Q: The target is an archaeal DUF2283 domain-containing protein, possibly one domain of it, and the binder is a nanobody.

Target: MNIKIRTTTKHLQARQEFKTSVKEIMIHEDLLNPKNETIAIGFAQGESSGIIEFTVAEFEKLYNEVKDKMHLIKSFKKFETGGALLFK

Starting nanobody: EVKLVESGGGLVQPGGSLRLSCAASGSTSRPWRMGWYRQTPGKQRDLVADIFLFGSTDYGDSVKGRFTISRDNTKNTVYLQMNSLKPEDTAVYYCYGFYPSGLRYWGQGTQVTVSS

How does the starting design sit?

A: It has no reliable pose, so its contacts are unknown. All structures and outcomes here are computed rather than measured, and real binding may differ. Numbering is sequential along each chain, not by an antibody scheme.

Q: What does R33Y+L53S+G55Q do, in binding loops CDR1 and CDR2?

A: Predicted affinity is lower than for the start, which remains the incumbent, the best design so far. The binder's placement is still uncertain.

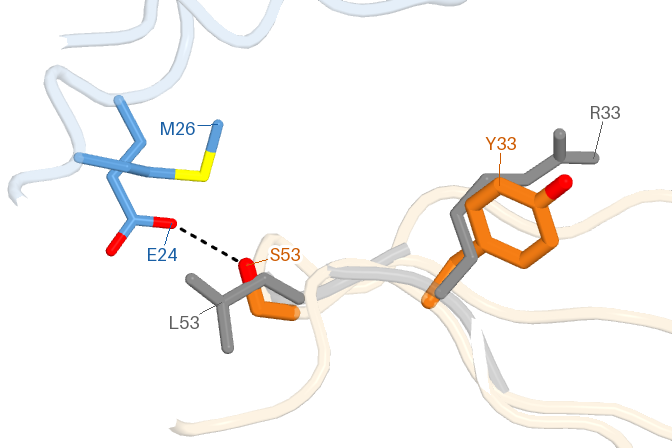
L53S and R33Y are overlaid near target Glu24 and Met26, with old side chains gray, new ones orange and target residues blue. These views use one predicted model apiece and draw its polar contacts as dashes; only those that persist from model to model count as bonds in the text.

Q: And F52L+G55N, both in CDR2?

A: The pair is expected to hurt. It removes an aromatic ring and a flexible glycine, but without a settled pose the cause is unclear.

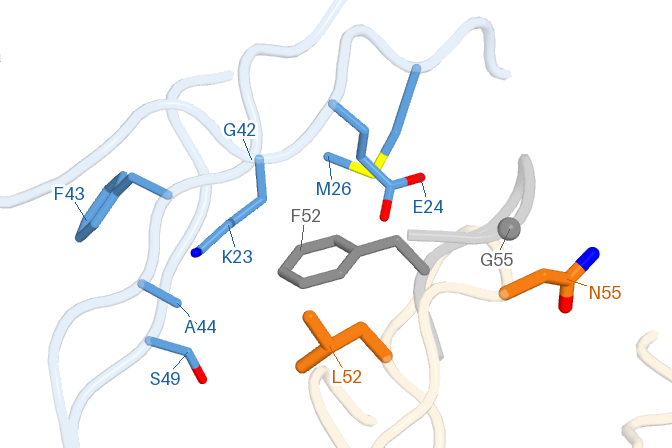
F52L and G55N appear with target Lys23, Glu24, Met26 and Ala44.

Q: What about S29A+F52Y+F98L, one substitution in each loop?

A: The modelled interaction gets weaker than the start's, with no dependable contacts to explain why.

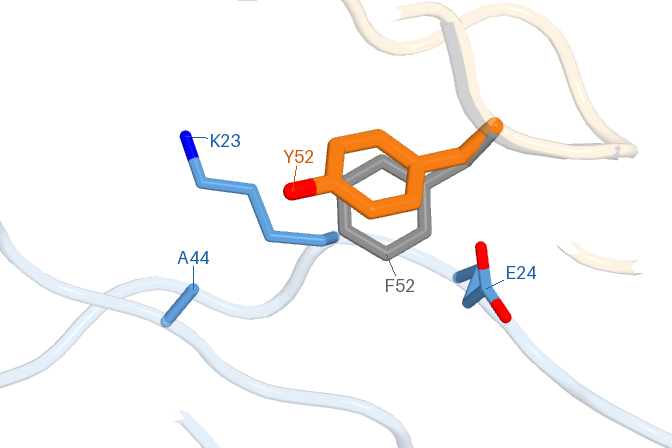
F52Y is overlaid near target Lys23, Glu24 and Ala44.

Q: Suppose Tyr52 comes with different partners, as F52Y+S56E+P100H?

A: This design is computed to be unfavorable, and its position stays unresolved. Tyrosine's own share cannot be separated out.

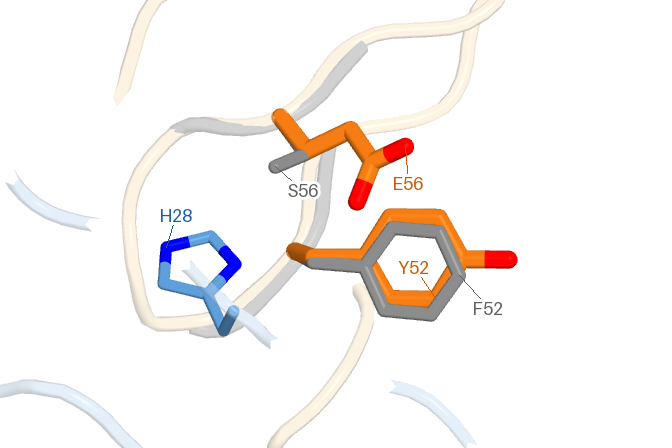
F52Y and S56E are overlaid, with target His28 drawn.

Q: How does S29T+L53H+F98M fare?

A: Predicted affinity falls below the start's, and no trustworthy interface emerges.

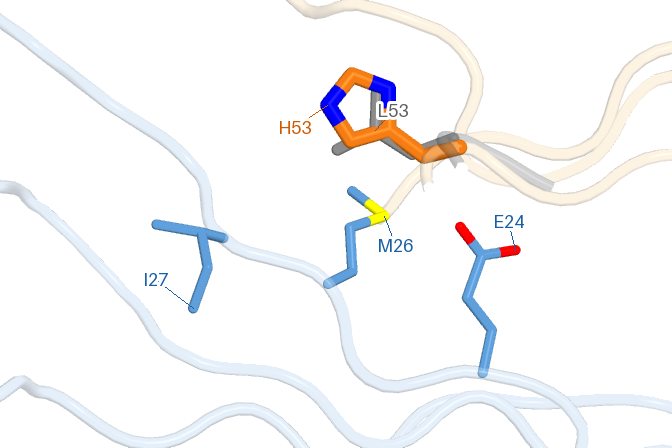
L53H appears with target Glu24, Met26 and Ile27.

Q: R33Q+P100S removes a charge from CDR1 and a proline from CDR3. What follows?

A: Together they are expected to hurt. Serine could loosen the loop, but the pose is too uncertain to tell.

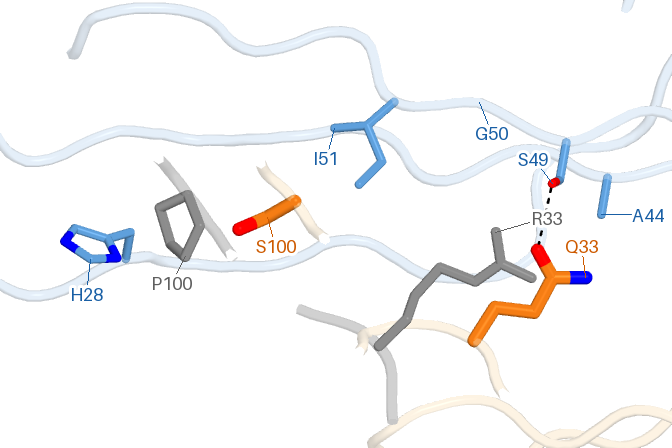
R33Q and P100S appear with target His28, Ser49 and Ile51.

Q: And R30K+F54Y+S56W?

A: The modelled interaction weakens, again without a clear placement. The start is still the incumbent.

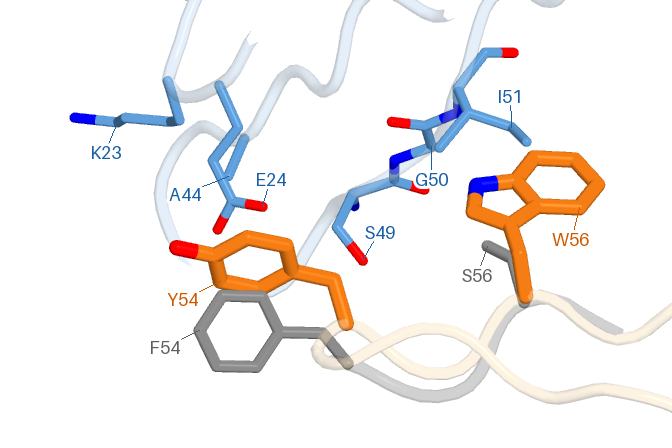
F54Y and S56W are overlaid, with target Lys23, Glu24, Ala44 and Ile51 drawn.

Q: What about F54Y+S101Y, in CDR2 and CDR3?

A: Neither old residue has assignable contacts. Predicted affinity is far higher, and this becomes the incumbent.

The binder now settles against the target's strands. Its Tyr54 lies against target Glu24, Ile25 and Met26, with a backbone hydrogen bond to Glu24 and a bond to the backbone of Ile27. Its Tyr101 rests on target His28 and Thr38, hydrogen-bonds to His28 and the Asn36 backbone, and makes a backbone bond to Glu53.

The tyrosines plausibly anchor two loops at once, though neither earns sole credit. Tyr54 also occurs in the preceding design, so its company matters.

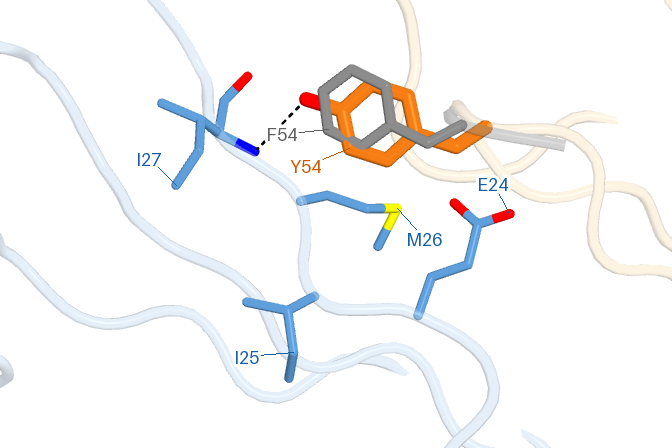
F54Y appears with target Glu24, Ile25, Met26 and Ile27.

Q: From there, what does Y54F+S56T+P100M do?

A: Binder Tyr54 has the contacts just described, Ser56 touches and hydrogen-bonds to target Lys23 and Glu24, and Pro100 leans on target His28. The modelled interaction gets much weaker, and the defined pose is lost. Removing the tyrosine hydroxyl, crowding position 56 or freeing CDR3 could each contribute.

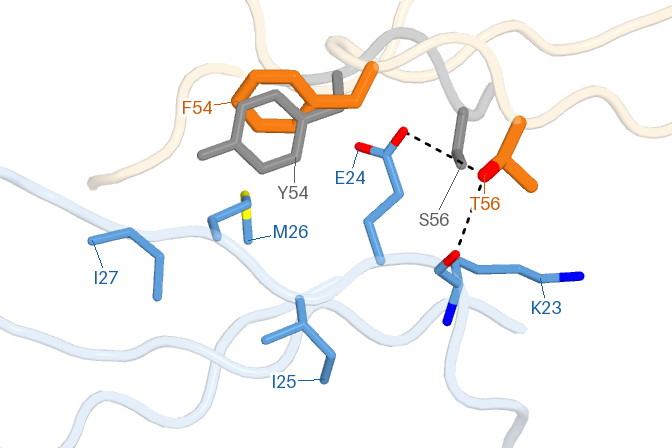
Y54F and S56T appear with target Lys23, Glu24, Met26 and Ile27.

Q: And D58N alone, in CDR2?

A: Binder Asp58 sits against target Ala44. The substitution is computed to be favorable and is carried forward.

Asn58 keeps that contact and hydrogen-bonds to the backbone of target Gly46, probably because an amide can donate a hydrogen bond where a carboxylate cannot. Elsewhere, binder Arg33 gains packing with target Ser49, and framework Leu47 and Asp61 reach target Glu47, while binder Leu53 loses a backbone bond to target Glu24.

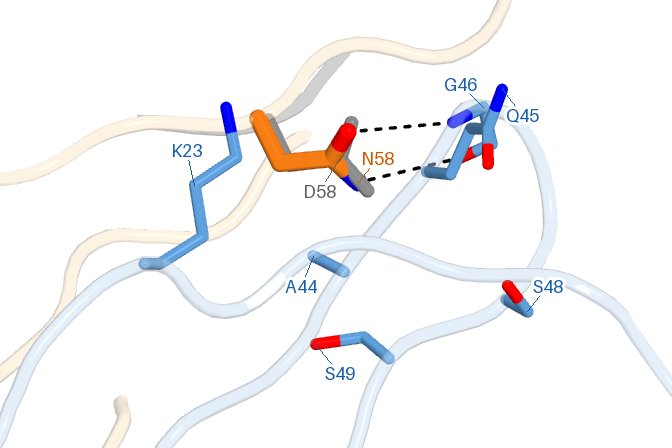
D58N appears with target Ala44, Gln45 and Gly46.

Q: What happens with W32F+R33S+L53K?

A: In CDR1, Trp32 covers target Met26, Ile27, His28, Thr38, Ala40, Ile51 and Glu53, hydrogen-bonding to the last. Binder Arg33 bonds to target Ser49 and touches Ile51, while binder Leu53 meets target Met26. Predicted affinity is higher, so all three substitutions join the incumbent.

Phe32 keeps much of the packing but gives up Ile27, Thr38 and the hydrogen bond. Ser33 only grazes Ile51. Lys53 retains Met26, adding a backbone bond to target Glu24 and a bond to the Ile27 backbone. Binder Gly102 gains a backbone bond to target Glu53, and binder Leu47 meets target Ser48. Smaller CDR1 side chains may let the other loops seat better, but no substitution is isolated.

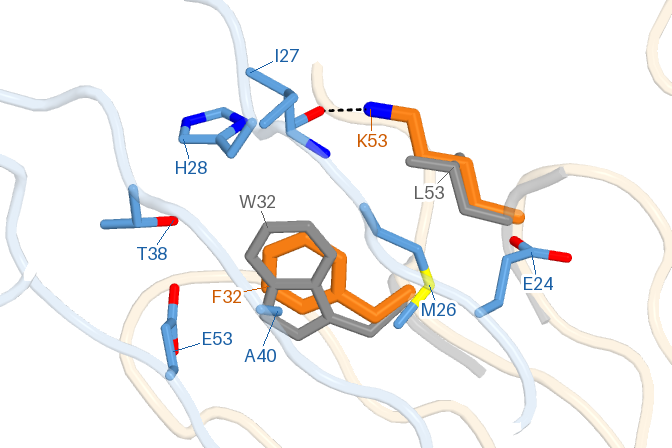
W32F and L53K appear with target Glu24, Met26, Ile27, His28 and Glu53.

Q: How about F52R+Y54L?

A: Binder Phe52 spans target Lys23, Glu24, Met26, Gly42, Ala44 and Ile51, while Tyr54 holds the target strand from Glu24 to Ile27. The pair is expected to hurt badly, and the binder can no longer be placed reliably. Likely causes are a charge on a largely nonpolar patch and the loss of tyrosine's ring and hydroxyl.

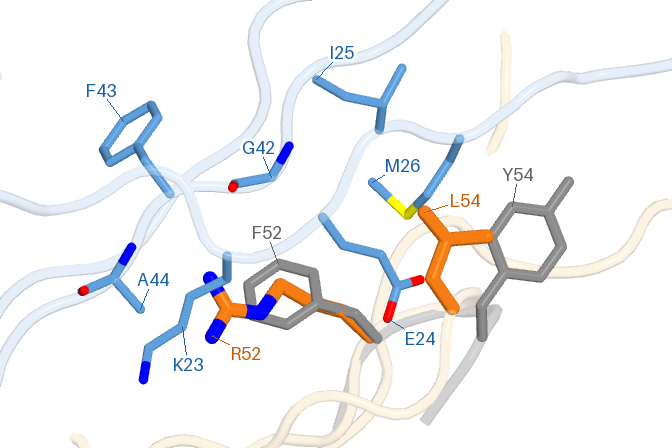
F52R and Y54L are overlaid near target Glu24, Ile25, Met26 and Ala44.

Q: And F52T+T57E?

A: Phe52 fills that same patch, and binder Thr57 makes a backbone bond to target Lys23. Predicted affinity is far lower, with no settled pose. Threonine may be too small, or the new glutamate may be repelled by target Glu24; this design cannot distinguish them.

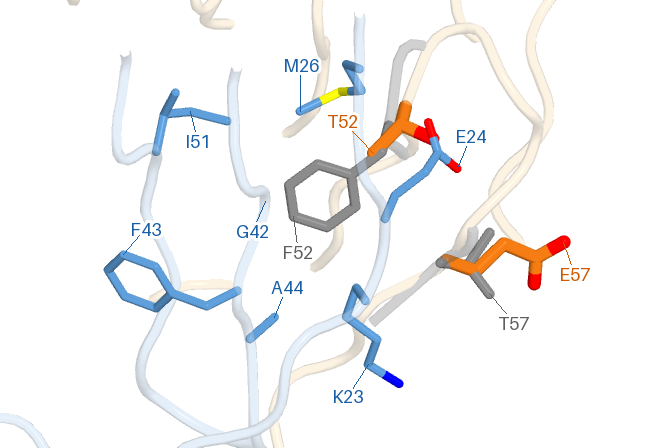
F52T and T57E are overlaid near target Lys23, Glu24, Met26 and Ile51.

Q: What does Y99H+G102N do in CDR3?

A: Binder Tyr99 just brushes target Glu53, to which Gly102 makes its backbone bond. The design is computed to be strongly unfavorable.

His99 has no consistent contact, and Asn102 only skims target Ile51 and Glu53. CDR2 suffers too: Phe52 leaves target Ile51, and Tyr54 and Thr57 lose their bonds to target Ile27 and Lys23, respectively. Framework Asp46 also approaches the like-charged target Glu47. Perhaps replacing glycine reshapes CDR3 and shifts the whole binder, although Tyr99 could also be supporting the loop.

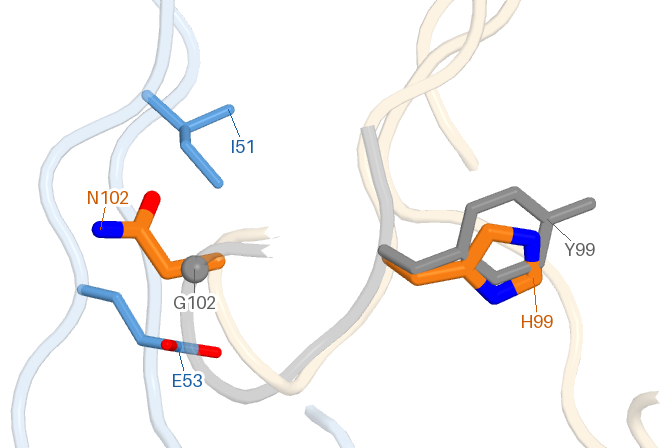
G102N and Y99H appear with target Ile51 and Glu53.

Q: What about Y101F?

A: Binder Tyr101 contacts target His28, Asn36 and Thr38, with hydrogen bonds to His28 and the Asn36 backbone. Predicted affinity is essentially unchanged, and the incumbent keeps tyrosine. Phe101 loses those bonds but preserves the packing and the backbone bond to target Glu53, suggesting that the hydroxyl adds little. Bonds to water may offset what it gains at the interface.

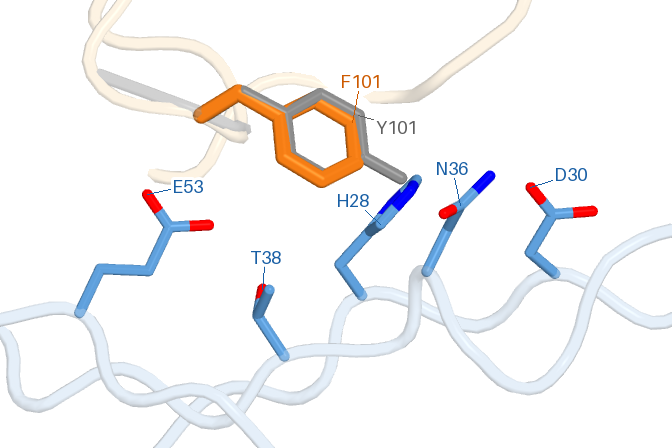
Y101F appears with target His28, Asn36, Thr38 and Glu53.

Q: And F52T by itself?

A: Binder Phe52 lies over the patch around target Met26, Gly42, Ala44 and Ile51. The modelled interaction gets far weaker, and the pose becomes uncertain. This substitution therefore does great damage even without T57E, probably because a small polar side chain cannot cover the surface that the ring does.

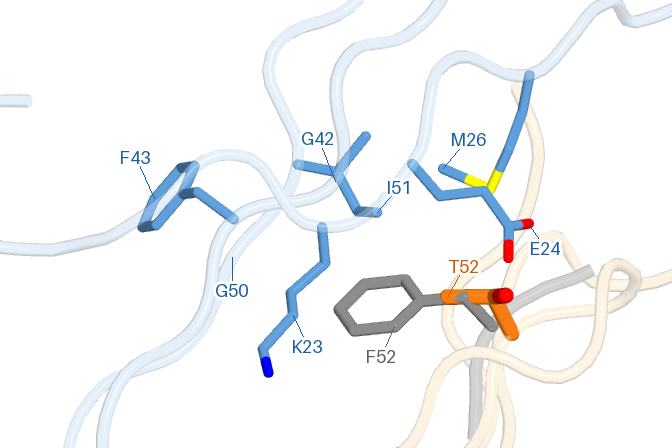
F52T is overlaid near target Lys23, Met26, Gly42 and Ile51.

Q: Which design is best overall?

A: The one carrying W32F+R33S+L53K+F54Y+D58N+S101Y. Its predicted affinity is far higher than the start's, and its interface is modelled with confidence.

Final nanobody: EVKLVESGGGLVQPGGSLRLSCAASGSTSRPFSMGWYRQTPGKQRDLVADIFKYGSTNYGDSVKGRFTISRDNTKNTVYLQMNSLKPEDTAVYYCYGFYPYGLRYWGQGTQVTVSS

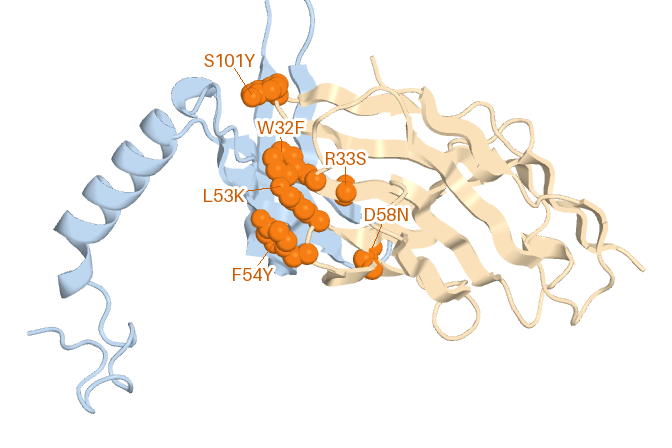
The whole final complex shows the target in pale blue and the binder in pale orange, with side chains that differ from the start as orange spheres.

Q: So what does this target want from a binder?

A: The predictions favor aromatic rings spread across its strands. Binder Phe52, over target Met26, Gly42, Ala44 and Ile51, has the clearest individual support. Binder Phe32 shares Met26 and Ile51, Tyr54 follows the target strand from Glu24 to Ile27, and either tyrosine or phenylalanine at 101 covers target His28 and Thr38.

Around those rings, they favor hydrogen bonds involving backbone: binder residues 53 to 57 with target Lys23, Glu24 and Ile27, a neutral Asn58 with target Gly46, and Gly102 with target Glu53.

They argue against threonine at 52 and prefer asparagine to aspartate at 58. Less certainly, since the substitutions come in groups, they discourage a charge at 52, replacing Tyr54, Ser56 or Thr57, and disturbing Tyr99, Pro100 or Gly102.